Client: A tyrosine at the end of an exposed strand marks this site on 3-hydroxyacyl-ACP dehydratase from Fulvivirga.

The target sequence is: MSMLKGNLYTLGKVVQPEVGHYMVNVSLNVDHDIFKGHFPQQPVLPGVCLLEILKEIISQETGKSWFMSEGVNIKYVKLVDPTKDAQLKFDILTKEVPKGLAATASTFLDNGEVNFKFKGLFELK

The starting minibinder is: DEDDDDDIVIELFPDPDDEEPVAEVTIDKDGFINFKLTKGVDVLVGAQKVGNFLVITALVLDPDDNDLSPLIVDVIDLPLFDDDDQ

Predicted structure:
Amino acid sequence: MSMLKGNLYTLGKVVQPEVGHYMVNVSLNVDHDIFKGHFPQQPVLPGVCLLEILKEIISQETGKSWFMSEGVNIKYVKLVDPTKDAQLKFDILTKEVPKGLAATASTFLDNGEVNFKFKGLFELK
Amino acid sequence: DEDDDDDIVIELFPDPDDEEPVAEVTIDKDGFINFKLTKGVDVLVGAQKVGNFLVITALVLDPDDNDLSPLIVDVIDLPLFDDDDQ
């Protein structure tokens, strides 16, 4: 069950060039109420939403329910203003490990700049 | 000597009676975030530099009731390190 999918964002076609590698466009709903509160003078996608979107994509593609148990050197490189950058490309690489699923991901703005970098561990709920 | 103690450290205690946090989150002055959960509580942490402020958000997901826990927001004043306007 997705908290944000179809509400805050819509998910494009997921491309899997190899096992555990997912590439997908995410389109933000610029009219979503979260942007009125975050922030009134300038809408900014909350960083926690990027993490939840990432978890929702991985859960959808694996068919399993995960929790994000570790984050390593996570970086929010650029602020996302949905009125200027409503499209994000997620590039996700996963590998099965004894504790669950190790993942790395980057998100890219339309101009190709990196917006968000993630490395961490997902464990089954 | 830049190996500093200026990292922002956030400890999450969902039960205030616990002596140990369920998660410790560190955020360095370059904006890199590290965390590790000590049990299966689902927590998401975001940190974004907005001007001279570090805006920290945390979301505790309760796996038993499918509702989002309240959004925990913290705003930390940063020294003028990476001020791009002179």

How do they meet?

Consultant: Binder residues 32 to 37 run along the target strand leading to that tyrosine, Tyr76, pairing backbone to backbone. The next binder strand covers the target helix around Val48. Nothing here comes from an assay: all structures and effects on binding are computed.

Client: With the starting design as the reference, what does G31N/N34D/V43D do?

Consultant: It ranks about the same, so the reference stays. Binder Asp34 keeps the hydrogen bond to the backbone of target Asn73, but loses the one to its side chain and the packing on Val72. Binder positions 31 and 43 hardly engage the target either way.

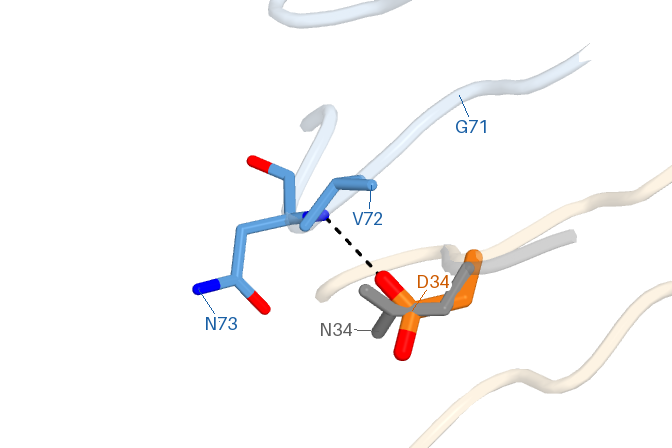
N34D beside target Gly71, Val72 and Asn73, with the old side chain gray, the new one orange and target residues blue. Dashes in these pictures mark polar contacts in a single prediction; the text goes by what most predictions agree on, which may be fewer bonds.

Client: And V50I?

Consultant: Predicted affinity is essentially unchanged. The longer side chain trades target Leu79 for Phe39, apparently an even exchange of hydrophobic contacts.

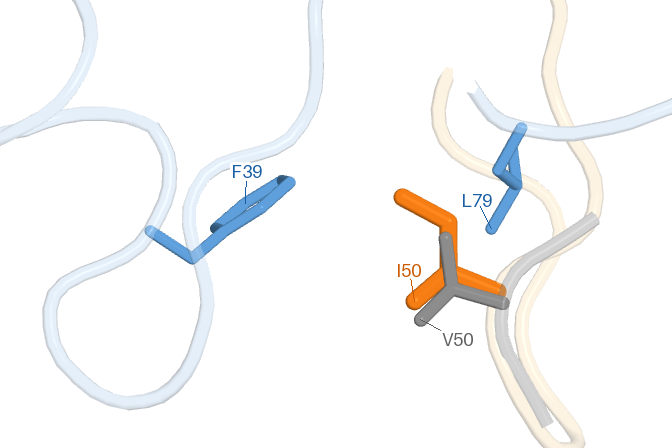
V50I with target Phe39 and Leu79.

Client: What about I33W/F35M/V45D?

Consultant: It is predicted to weaken binding, and the mutant cannot be placed reliably. In the reference, binder Ile33 and Phe35 both lie against target Ile74. Tryptophan may crowd that surface, or aspartate may sit poorly near target Val48 and Leu51, but the effects cannot be separated.

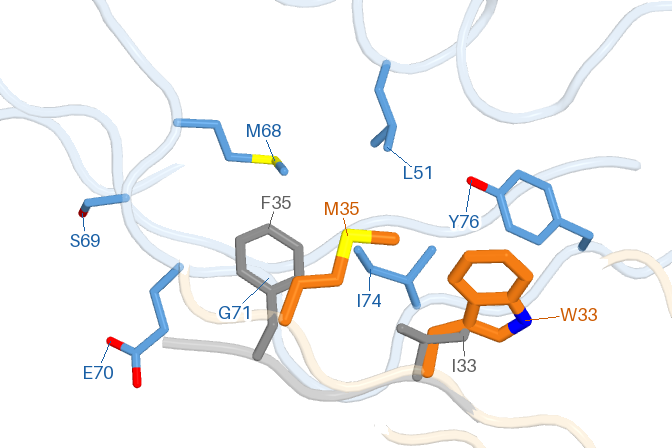
F35M and I33W with target Met68, Ile74 and Tyr76.

Client: How does I33A/L37E/D42S fare?

Consultant: It ranks lower, with an uncertain binding geometry. It replaces side chains that cover target Ile74, Tyr76 and Phe67, and removes the carboxylate paired with target Lys55 and Lys125. Any of these losses could matter.

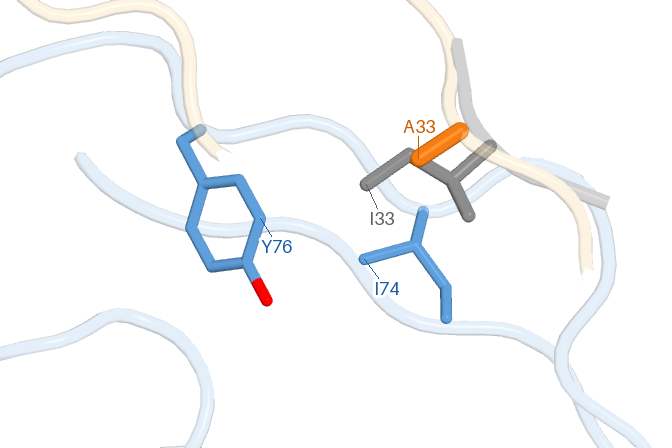
I33A with target Ile74 and Tyr76.

Client: What happens with F35Y alone?

Consultant: It is computed to be neutral. Binder Tyr35 keeps the backbone bond to target Gly71 but leaves Met68 and Ile74, perhaps because its hydroxyl prefers water. Other contacts shift without a net benefit, and the binder retains Phe35.

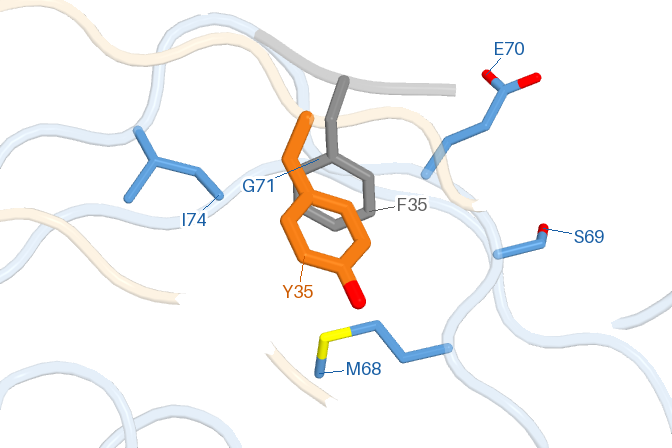
F35Y with target Met68, Glu70, Gly71 and Ile74.

Client: And G40R?

Consultant: Predicted affinity increases, and this mutant becomes the reference. The binder's loop glycine only grazes target Phe67, and the arginine has no consistent partner in this structure, so the contacts do not explain the gain.

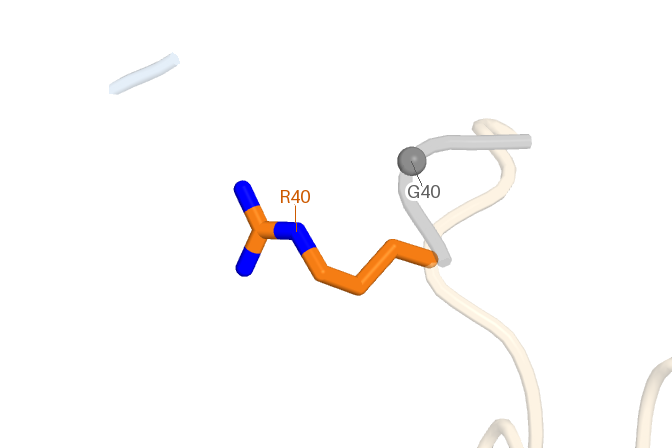
G40R, with the old binder laid onto the new pose.

Client: On that background, what does N34H/F35Y/D42I do?

Consultant: It brings a large predicted loss and leaves the binder's placement unresolved. F35Y alone is tolerated in the starting design, which points toward the other mutations or the combination. Histidine may disturb the hydrogen bond to target Asn73, and isoleucine cannot form the salt bridges of binder Asp42.

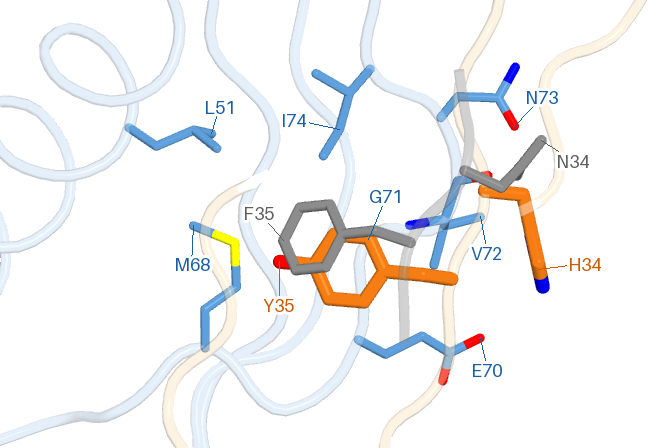
F35Y and N34H with target Met68, Val72, Asn73 and Ile74.

Client: What about F32Y/D42L/G46Y?

Consultant: It ranks far lower, again without a dependable structure. The charge facing target Lys55 and Lys125 disappears, and a bulky ring replaces a glycine close to target Val48 and Tyr76. Either could be costly, and the added hydroxyl at binder position 32 cannot be judged separately.

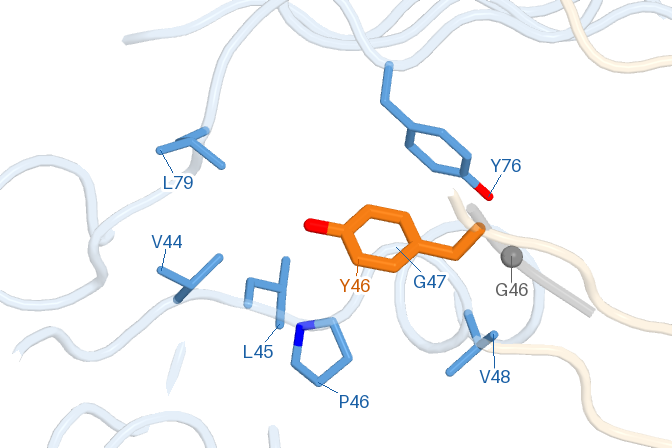
G46Y with target Gly47, Val48, Tyr76 and Leu79.

Client: How about D30E?

Consultant: The ranking holds level, and the reference stays. In this binder loop, glutamate makes a backbone hydrogen bond to target Lys75. Aspartate does the same in the starting design, so the extra length seems unnecessary.

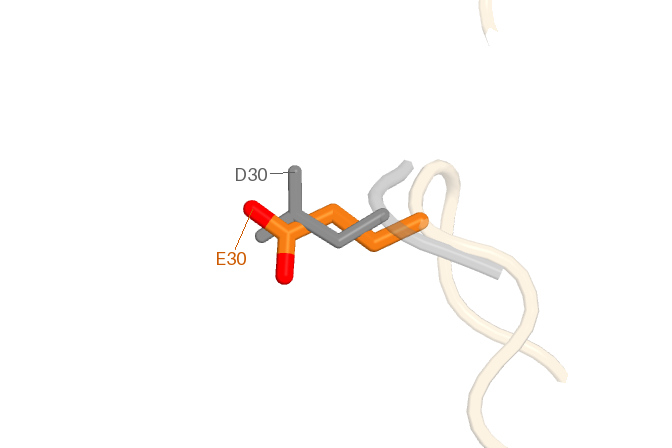
D30E in a binder loop.

Client: And G46S?

Consultant: It is predicted to strengthen binding and is carried forward. Where glycine makes only glancing contact, binder Ser46 nestles against target Gly47, Val48 and Tyr76 and hydrogen-bonds to the Val48 backbone. Backbone groups at the start of a helix often lack partners, so a small hydroxyl probably suits this spot. That apparently outweighs some lost packing on target Ile74 and Met68.

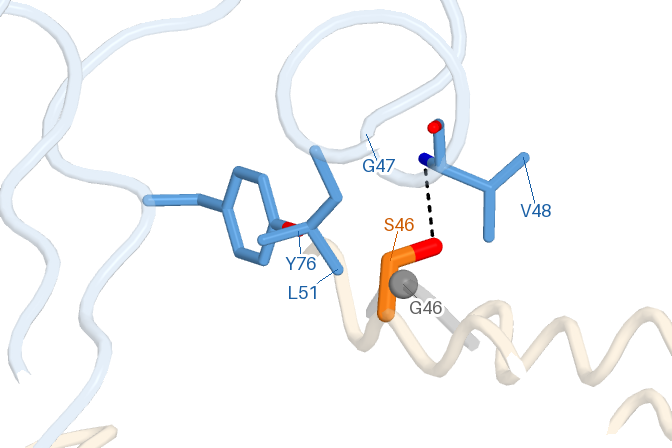
G46S with target Gly47, Val48, Leu51 and Tyr76.

Client: What does G31L/F32T/A58T do?

Consultant: There is no clear predicted change, so it is not adopted. Binder Thr32 still meets target Asn73 but loses the phenylalanine's contact with Lys75, while binder Phe35 regains target Ile74. The binder's Leu31 remains peripheral, and its Thr58 has no lasting target contact.

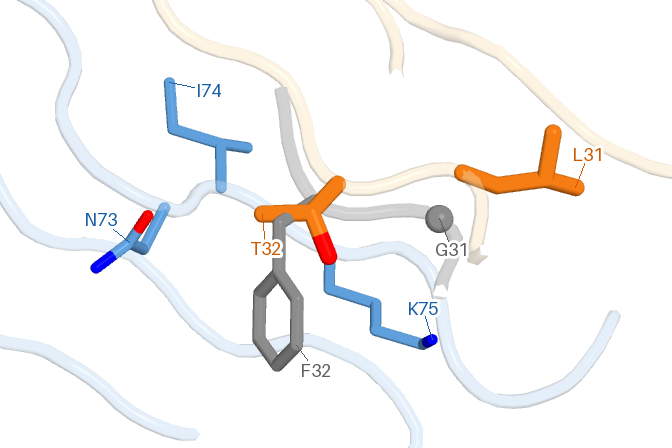
F32T and G31L with target Asn73, Ile74 and Lys75.

Client: And I33Q/L37M/L44I?

Consultant: Predicted affinity decreases. Binder Gln33 preserves the backbone pairing but no longer rests on target Ile74, and neighboring binder Asn34 and Lys36 also lose contacts. Binder Met37 and Ile44 keep their predecessors' partners. A polar side chain at position 33 is thus a plausible cause, though not an isolated one.

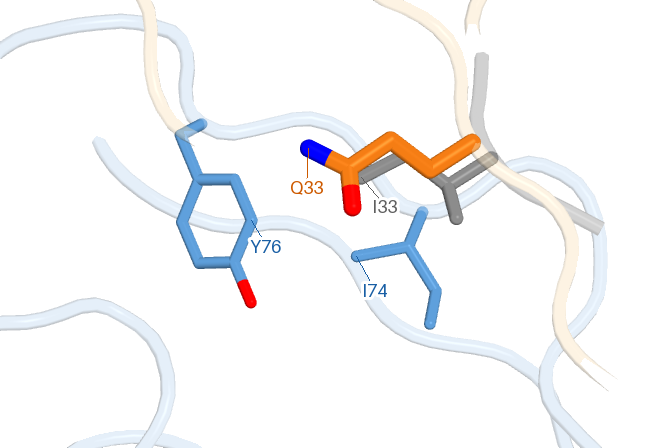
I33Q with target Ile74 and Tyr76.

Client: What about G31L/L61R/N66G?

Consultant: It ranks higher and becomes the reference, with all three mutations kept. Binder Arg61 forms a salt bridge with target Glu52, whereas leucine only brushes Met3 and Lys55. That pairing may drive the gain, despite the like charges of target Lys55 and Lys125 nearby, but the credit belongs to the set. Binder Gly66 gives up contact with target Met1, and binder Leu31 stays marginal.

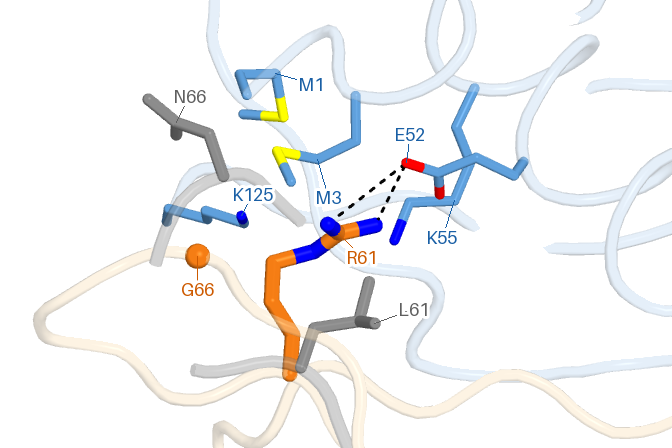
L61R and N66G with target Met1, Met3, Glu52, Lys55 and Lys125.

Client: How does V75I fare?

Consultant: It is computed to make little difference and is left out. Neither side chain at binder position 75 engages the target consistently.

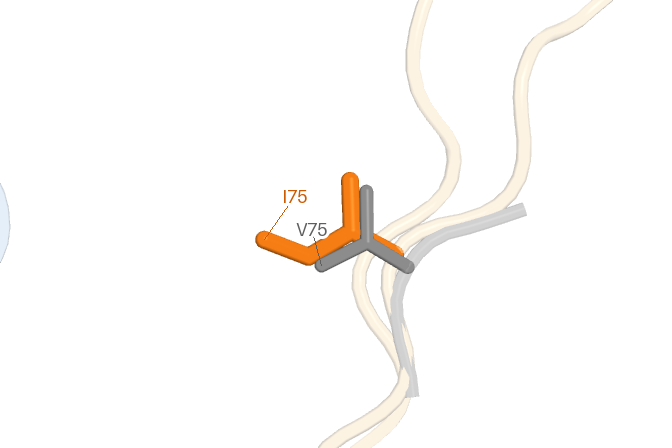
V75I on a binder strand.

Client: And A58T by itself?

Consultant: It is computed to be unfavorable, although the earlier mutant containing it is neutral. Neither residue has a steady target partner, yet the salt bridges from binder Arg40 to target Glu123 and from binder Asp42 to target Lys125, both present in the current reference, disappear. The branched side chain may act indirectly by shifting the binder's sheet.

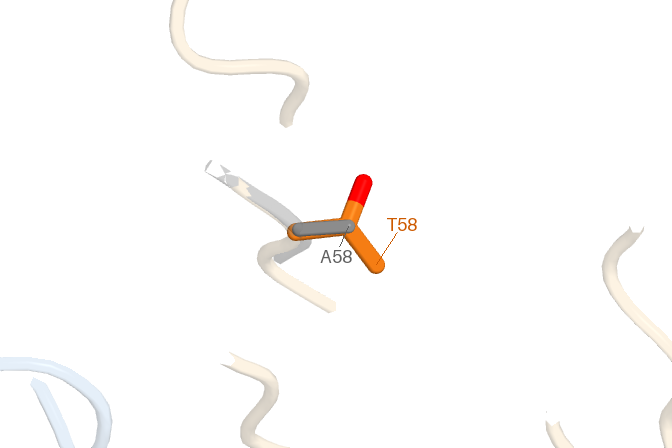
A58T on a binder strand.

Client: What does L59E do?

Consultant: It gives a predicted loss. Binder Leu59 lies against target Val48, which glutamate scarcely reaches, and binder Ser46 loses its hydrogen bond to that same valine. A carboxylate probably suits this hydrophobic patch poorly.

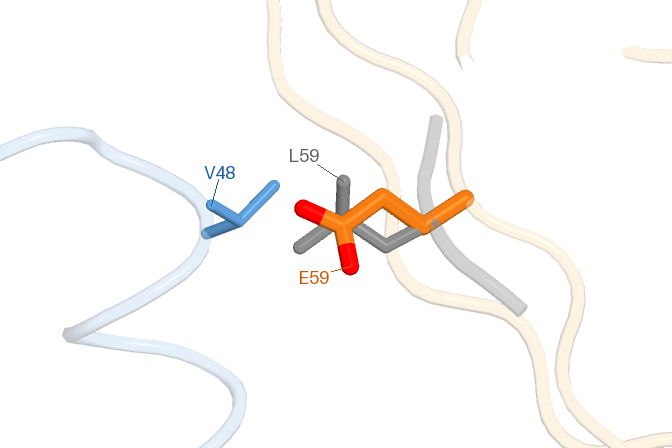
L59E with target Val48.

Client: What about V50I on the current reference?

Consultant: It ranks about the same, so valine stays. Both side chains reach target Phe39 and Leu79 here, and the extra carbon adds no new partner.

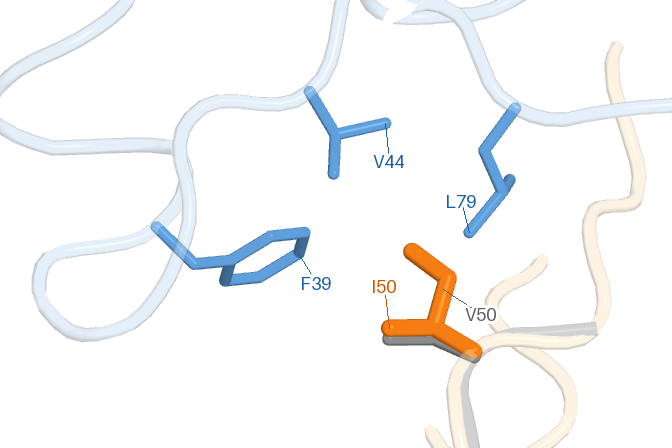
V50I with target Phe39, Val44 and Leu79.

Client: Which design ranks highest overall?

Consultant: The one carrying G31L/G40R/G46S/L61R/N66G. It ranks far above the start, and its interface is predicted with confidence.

Its sequence is: DEDDDDDIVIELFPDPDDEEPVAEVTIDKDLFINFKLTKRVDVLVSAQKVGNFLVITALVRDPDDGDLSPLIVDVIDLPLFDDDDQ

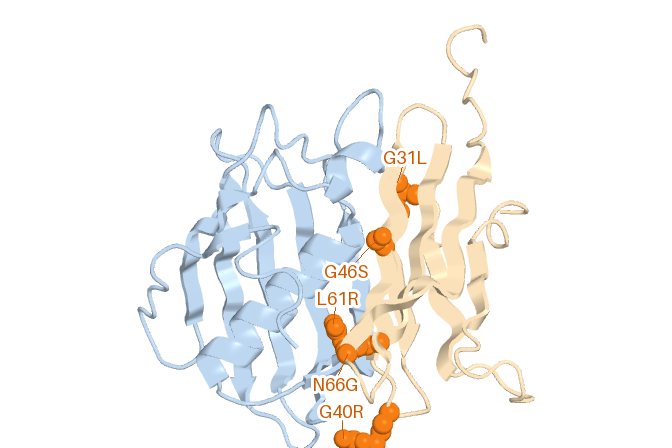
The final complex, with the target pale blue, the binder pale orange and side chains that differ from the start as orange spheres.

Client: So what does this target want from a binder?

Consultant: The predictions favor backbone pairing from binder Ile33, Phe35 and Leu37 to the target stretch from Ser69 to Ile74, with hydrophobic side chains covering the surface alongside it. Around target Val48, they favor leucines at binder positions 44 and 59 and a small hydrogen-bonding serine at 46. Binder Gln48 bonds to the target backbone, and either valine or isoleucine at 50 serves target Phe39 and Leu79.

Complementary charges complete the modelled interface: binder Asp42 meets target Lys55 and Lys125, binder Arg40 meets target Glu123, and binder Arg61 meets target Glu52.

On the binder, the predictions disfavor glutamate at 59 and, in this background, threonine at 58. Less certainly, because the evidence comes from combined mutations, they argue against replacing Ile33, removing the charge at 42 or putting a bulky ring at 46.